# Exploring replacements in a nanobody against the NrdR ATP-cone domain

The target is the ATP-cone domain of the transcriptional repressor NrdR from Dechloromonas aromatica.

Target sequence: PQVVKKNGLRTEFSRAKLRASLELALRKRPVSIESVDAAVADIEERLLSAGEREVTTQQLGELVMRELKKLDKVAYIRFASVYRNFEDVDA

Starting nanobody (VHH) sequence: QLQLVESGGGLVQAGGSMRLSCAASGFTDVDAMGWHRQAPGKQRELVAKIYAIFTNYDDSVKGRFTISRDNTKNTVYLQMNSLKVEDTAVYYCAAGEFVNGRLYYYWGQGTQVTVSS

Structure prediction before any mutation:
């Protein structure tokens, strides 16, 4: 699916970039590579299930937070703190 | 000691281009980076920010400015094209780092960008 950024630009969905986002939050956390792979696959499945509709970066961020919450609460708090500040600081 | 050092500012004619750089030193793991700007007498406003695959731009600069980041050097860049007089401001680099359960934000000293007509 296409990823629609807040500025209206569209980019192709990238599994590698999604994985890197999860890995950034999970740095130094005791989470296996296998668990990260499963989380990426779950997000991809949800995006494919939604069909060809565009996905906003906000929706993608929410999916990432959902998976991180399952994987590791510290990583979830890290990502949520950074991401929410990322989205809200410009107000 | 933690530092953010901006470079690349200066005087440019309207319609021109300029590239800002910001190097972060002393940080172990920087999460988000970005650029803000402040014109005289105005509040500091977001210009662009980058976190992993996510980028966000103020509406006034989208299509003209591009943020990018070199994670290996903890350096963030702002490519500014099609500059307008209203882009004149002090541009501040910002970095967010998550340490011990808290998110800390750090700011650079700022670099002046002046766009002349």
């Amino acid at each position: 699916p296409q990823v629609v950024k807040k500025n209206g630009l569209r980019t192709e969905f990238s599994r590698a970039k999604l994985r890197a986002s999860l890995e950034l939050a999970l740095r130094k956390r005791p989470v296996s590579i296998e668990s990260v792979d499963a989380a990426v696959a779950d997000i991809e499945e949800r995006l494919l299930s939604a069909g060809e509709r565009e996905v906003t970066t906000q929706q993608l961020g929410e999916l990432v937070m959902r998976e991180l919450k399952k994987l590791d609460k510290v990583a979830y708090i890290r990502f949520a703190s950074v991401y929410r500040n990322f989205e809200d600081v410009d107000a | 000691q933690l530092q953010l050092v901006e470079s690349g500012g200066g005087l440019v004619q309207a319609g021109g281009s300029m590239r800002l750089s910001c190097a972060a030193s002393g940080f172990t793991d920087v999460d988000a980076m970005g650029w803000h700007r402040q014109a005289p007498g105005k509040q500091r406003e977001l210009v662009a920010k980058i976190y992993a695959i996510f980028t966000n731009y103020d509406d006034s600069v989208k299509g003209r400015f591009t943020i990018s980041r070199d994670n290996t050097k903890n350096t963030v860049y702002l490519q500014m094209n099609s500059l307008k007089v209203e882009d004149t401001a002090v541009y501040y680099c910002a970095a967010g780092e998550f340490v011990n359960g808290r998110l800390y934000y750090y700011w650079g000293q700022g670099t002046q960008v002046t766009v002349s007509s």

Numbering runs sequentially along each chain, without an antibody scheme. All structures and binding effects here are computed estimates that only experiments could confirm.

The site is mostly helical. It combines hydrophobic target residues, including L24, L60, F79, V82 and F86, with charged ones such as R27 and R78. Of the binder's three recognition loops, CDR1 presents D29 and D31 to these arginines, CDR2 sets Y51, I53 and F54 against the hydrophobic surface, and CDR3 lays F98 and L103 along the target's I77 to N85 stretch.

Each round makes replacements in the running best binder, initially the starting design.

## Round 1: Y51A

The likely effect of Y51A is that binding gets weaker. In CDR2, the tyrosine rests against target L24, F79, V82 and F86. With alanine, the binder cannot be placed reliably, plausibly because a methyl group fills so little of the ring's space. The tyrosine stays.

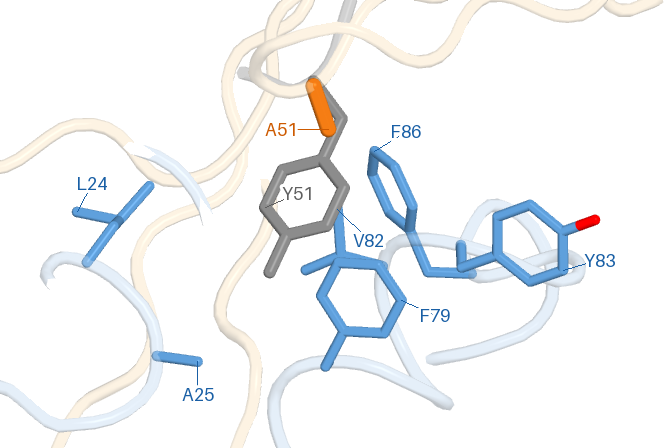
Y51A is shown with the old side chain in gray, the new one in orange and target residues, including L24, F79, V82 and F86, in blue. Only one of the repeated predictions is pictured each time, with dashes for its possible hydrogen bonds; the description keeps to bonds found in a majority of the models.

## Round 2: L103I

Against the target, L103I is predicted to make for an essentially unchanged binder. The CDR3 leucine touches target V82 and N85, while isoleucine touches S81 and V82. Moving the side chain's branch seems to trade one contact for a comparable one, and leucine is retained.

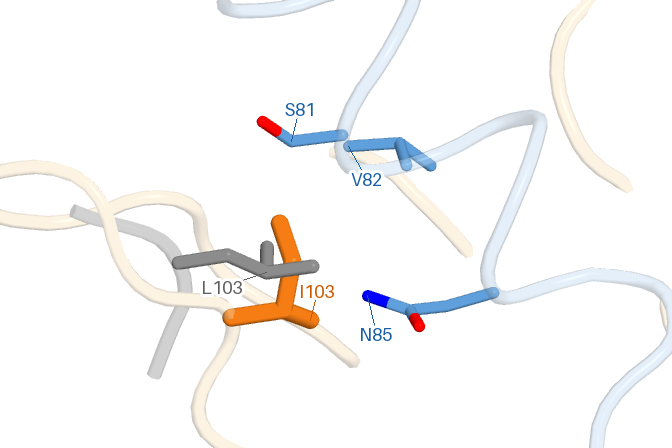
L103I is shown beside target S81, V82 and N85.

## Round 3: F54H

F54H is expected to weaken binding to the target. This CDR2 phenylalanine lies among target T57, L60, G61, F79 and F86, and the histidine variant yields no dependable arrangement. A smaller, more polar ring probably suits these largely nonpolar surroundings less well. The replacement is dropped.

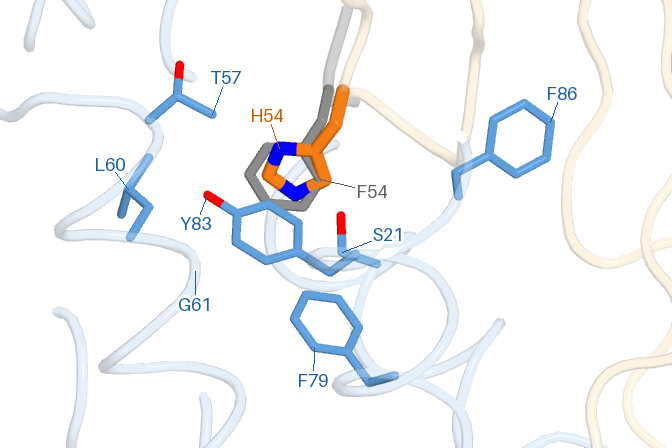
F54H is shown with target T57, L60, G61, F79 and F86.

## Round 4: Y51F and F98Y

Under the Y51F and F98Y variant, interaction with the target is predicted to be favoured. Without its hydroxyl, binder ring 51 keeps target F79, V82 and F86 and exchanges L24 for Y83. In CDR3, ring 98 gains a hydroxyl, keeps target R78 and S81 and exchanges I77 for V82.

A hydroxyl is costly to bury without a partner, so it may fit better near arginine and serine than among hydrophobic residues. Neither replacement can be credited alone, and both enter the running best.

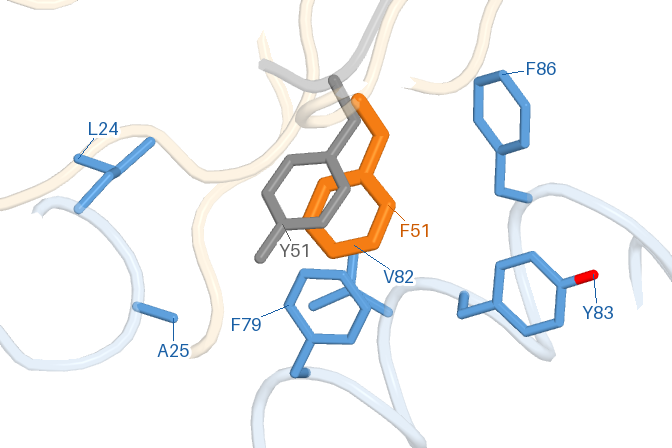
Y51F is shown with target L24, F79, V82, Y83 and F86.

## Round 5: G96L

With G96L in place, the target is predicted to be engaged better than by the running best. This CDR3 glycine has no steady contact, whereas leucine reaches target V82, which binder Y98 and L103 stop touching. The leucine may cover the valine's nonpolar surface more effectively than they did. G96L is carried forward.

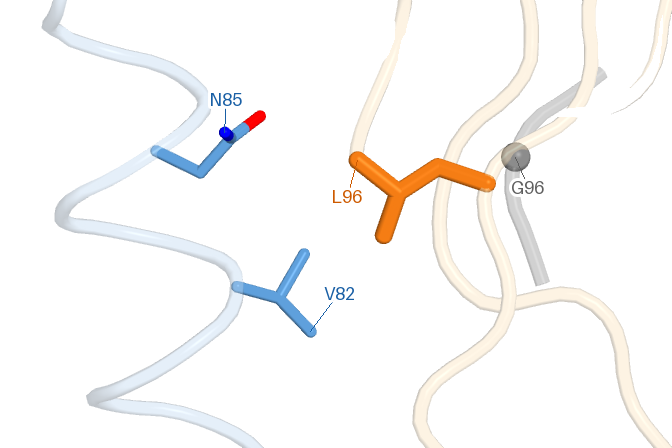
G96L is shown beside target V82 and N85.

## Round 6: F51I and Y98F

The likely effect of F51I with Y98F is that binding gets much weaker. Beforehand, binder F51 meets target F79, V82, Y83 and F86, while binder Y98 touches target R78 and S81 and has a backbone hydrogen bond with that arginine.

No trustworthy complex emerges for the variant. Branched isoleucine may be a poor substitute for a flat ring among aromatic neighbours, but the two effects cannot be separated. Both replacements are dropped.

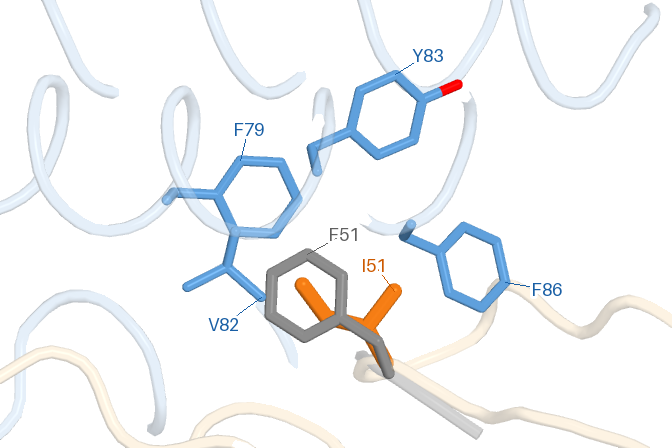
F51I is shown with target F79, V82, Y83 and F86.

## Round 7: D31Y

Against the target, D31Y is predicted to make for a far worse binder. The CDR1 aspartate forms a salt bridge with target R78 and touches V82. With tyrosine, the binder's placement is uncertain. Lost charge, added bulk or both could be responsible, and aspartate stays.

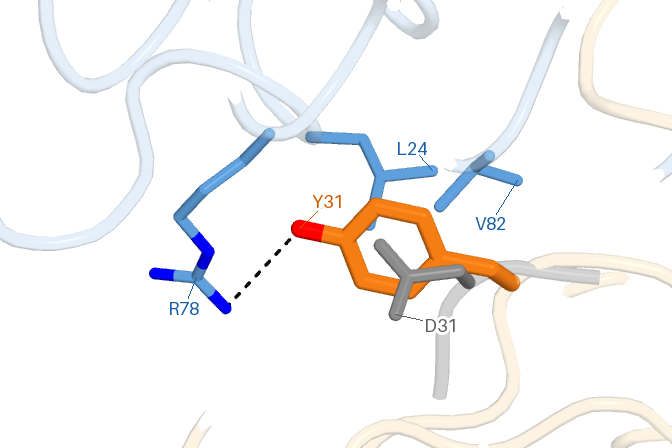
D31Y is shown near target L24, R78 and V82.

## Round 8: T55I

T55I leaves predicted binding to the target about unchanged. The CDR2 threonine hydrogen-bonds to target K5, whereas isoleucine only grazes K5 and F86. Elsewhere, binder L103 regains target V82 and binder A52 loses target F79. The hydrogen bond appears to be dispensable or compensated for, and the running best stands.

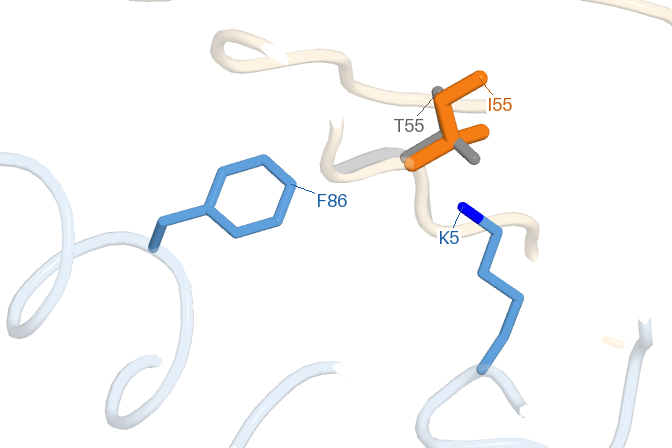
T55I is shown beside target K5 and F86.

## Round 9: L103E

Under the L103E variant, interaction with the target is expected to be disfavoured. Leucine leans on target N85, while glutamate hydrogen-bonds to both S81 and N85. Binder D29 also gains a salt bridge with target K28, and binder Y98 regains target V82.

However, binder D31 loses its salt bridge with target R78. That loss, along with the cost of stripping water from glutamate, may outweigh the new contacts. Leucine stays.

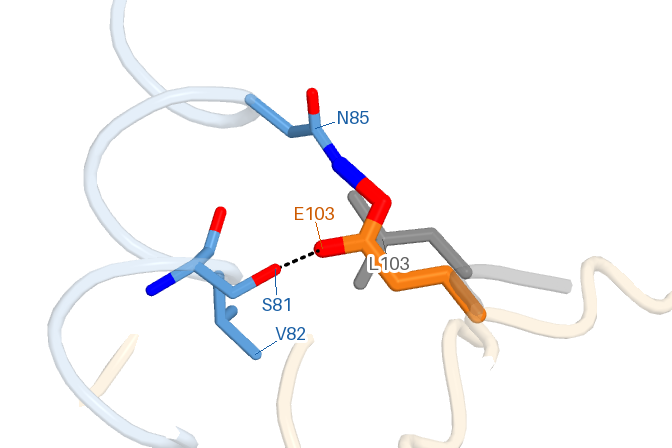
L103E is shown with target S81, V82 and N85.

## Round 10: T28D

With T28D in place, the target is predicted to be engaged about as well as by the running best. The CDR1 threonine only brushes target R27 and K28, and aspartate forms a salt bridge with K28. An ion pair at the fringe may earn little because water competes for both charges. T28D is not adopted.

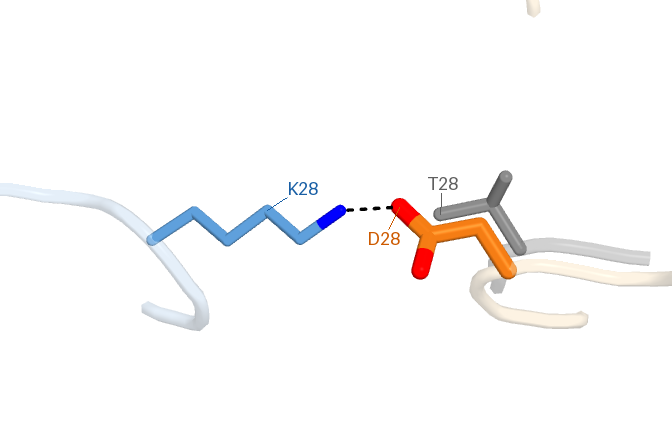
T28D is shown beside target K28.

## Round 11: D29E

The likely effect of D29E is that binding gets neither stronger nor weaker. The CDR1 aspartate pairs with target R27, and the longer glutamate touches and pairs with both R27 and R78. Meanwhile, binder A52 loses target F79. The extra bridge may add little because binder D31 already engages target R78. The running best is unchanged.

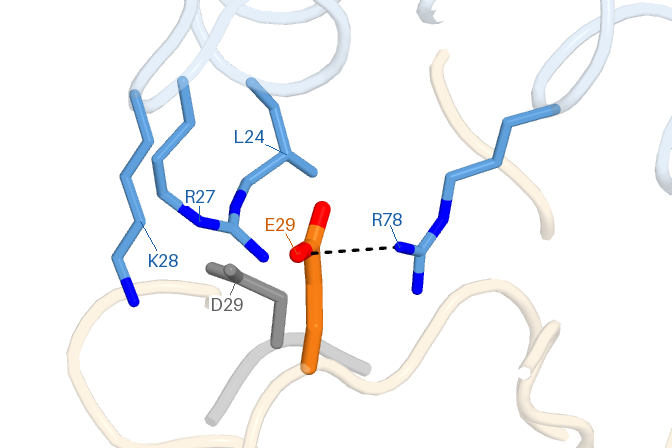
D29E is shown with target R27, K28 and R78.

## Round 12: D31R and F54M

Together, D31R and F54M are predicted to weaken binding greatly. Arginine puts a positive charge where aspartate paired with target R78. Methionine removes the ring that meets target T57, G61, F79, Y83 and F86. Repulsion and poorer hydrophobic fit are both plausible, but the variant has no reliable structure and neither replacement is isolated. Both are discarded.

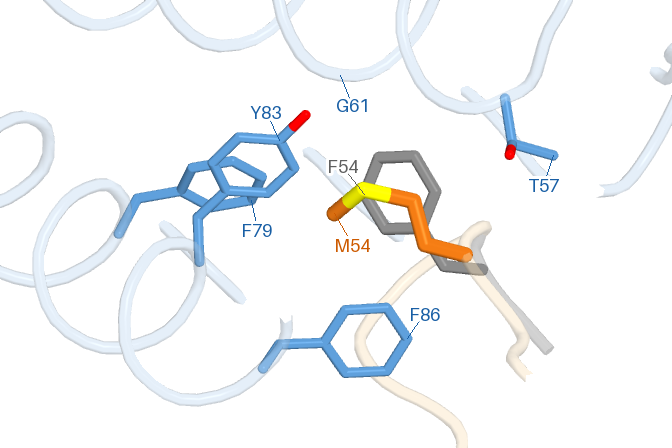
F54M is shown with target T57, G61, F79, Y83 and F86.

## Round 13: L103M

Against the target, L103M is expected to make for much the same binder. Leucine touches target N85, while flexible methionine spreads over S81, V82 and N85, and binder Y98 regains target V82. As with isoleucine, one nonpolar side chain seems about as useful here as another. Leucine is kept.

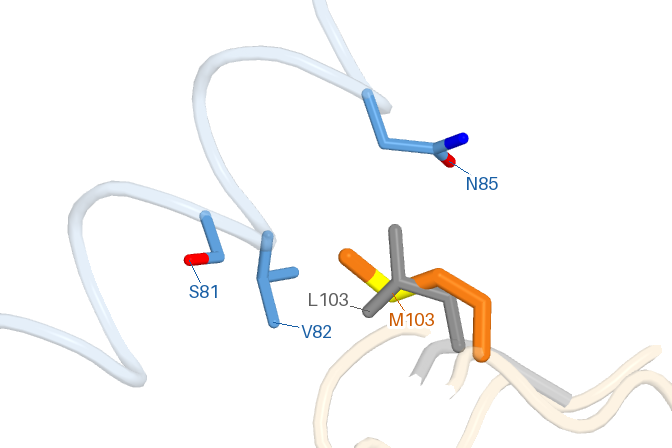
L103M is shown beside target S81, V82 and N85.

## Round 14: F51A and Y98F

Under the F51A and Y98F variant, modelled interaction with the target is disfavoured. Alanine keeps only target F86, giving up F79, V82 and Y83. Binder residue 98 adds target I77 but loses its backbone hydrogen bond with R78.

Elsewhere, binder L96 shifts from target V82 to N85, and binder I53 and L103 pick up target S21 and S81, respectively. The missing ring is a likely contributor, as in round 1, though Y98F may share responsibility. The contacts do not explain why this pair fares less badly than that of round 6. Neither replacement is kept.

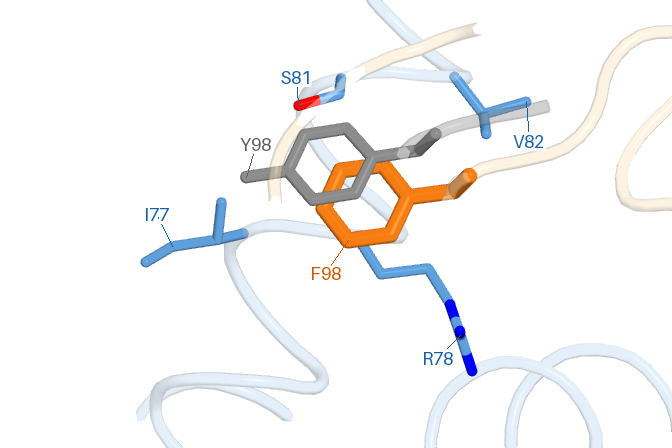
Y98F is shown with target I77, R78, S81 and V82.

## Round 15: A52L

With A52L in place, the target is predicted to be engaged better than by the running best. The CDR2 alanine touches target S21 and F79, and leucine keeps both while extending to L24. Binder L103 also regains target V82. The larger side chain probably fills spare hydrophobic space, and A52L joins the running best.

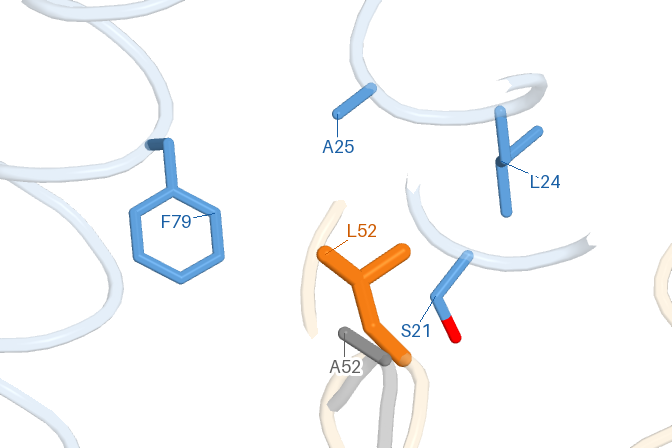
A52L is shown with target S21, L24, A25 and F79.

## Round 16: D31M

The likely effect of D31M is that binding gets far weaker. In the running best, the aspartate forms salt bridges with both target R27 and R78. Methionine lies against target R78 and V82 but has no charge to pair, and binder Y98 loses its backbone hydrogen bond with target R78. Taken with the tyrosine and arginine variants, this suggests that the position needs a small, negative side chain. Aspartate stays.

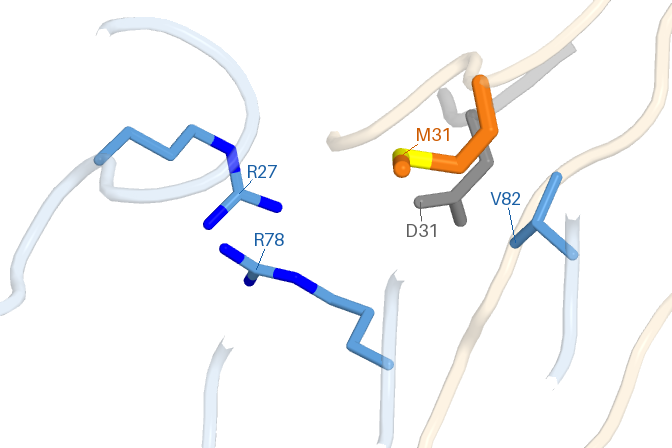
D31M is shown near target R27, R78 and V82.

## Round 17: I53M and N56K

Together, I53M and N56K in CDR2 strengthen predicted binding to the target. Methionine keeps isoleucine's contacts with target K17, L18 and L60 and its backbone hydrogen bond with S21, and now also nestles against that serine.

Asparagine touches only target F86. Lysine lies along target F86 and E87, hydrogen-bonds to their backbones and forms a salt bridge with E87. Binder K62 gains contact with target N7, while binder L103 loses target V82. The gains apparently outweigh placing a like charge near target K6, although each replacement's share is unknown. Both are carried forward.

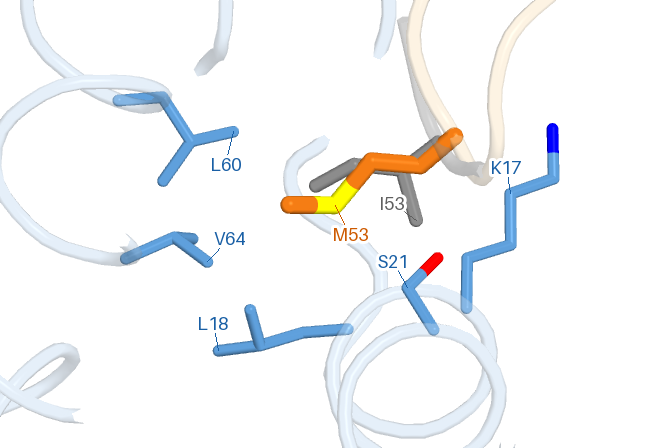
I53M is shown with target K17, L18, S21 and L60.

## The design with Y51F, A52L, I53M, N56K, G96L and F98Y

The overall best design carries these six replacements. Its interface is modelled with confidence, and it is predicted to bind far better than the starting design.

Final sequence: QLQLVESGGGLVQAGGSMRLSCAASGFTDVDAMGWHRQAPGKQRELVAKIFLMFTKYDDSVKGRFTISRDNTKNTVYLQMNSLKVEDTAVYYCAALEYVNGRLYYYWGQGTQVTVSS

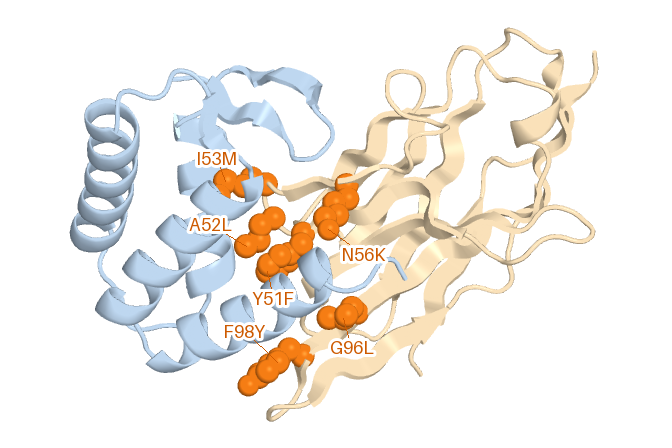
The whole complex is shown with the target in pale blue, the binder in pale orange and the side chains that differ from the start as orange spheres.

## What this target wants from a binder

The predictions favour a hydrophobic CDR2, with phenylalanines at binder positions 51 and 54 against target F79, Y83 and F86. They also favour leucines at binder positions 52 and 96, reaching target L24 and V82, respectively. Binder Y98 is supported alongside F51, and M53 with K56, only as pairs.

Among the charges, the clearest preference is for aspartate at binder position 31, facing target R78. Extra salt bridges from binder positions 28 and 29 bring no predicted gain. Binder position 55 accepts threonine or isoleucine, and 103 accepts leucine, isoleucine or methionine.

The predictions argue against removing the ring at binder position 51, putting histidine at 54, placing glutamate at 103, or giving up the negative charge at 31.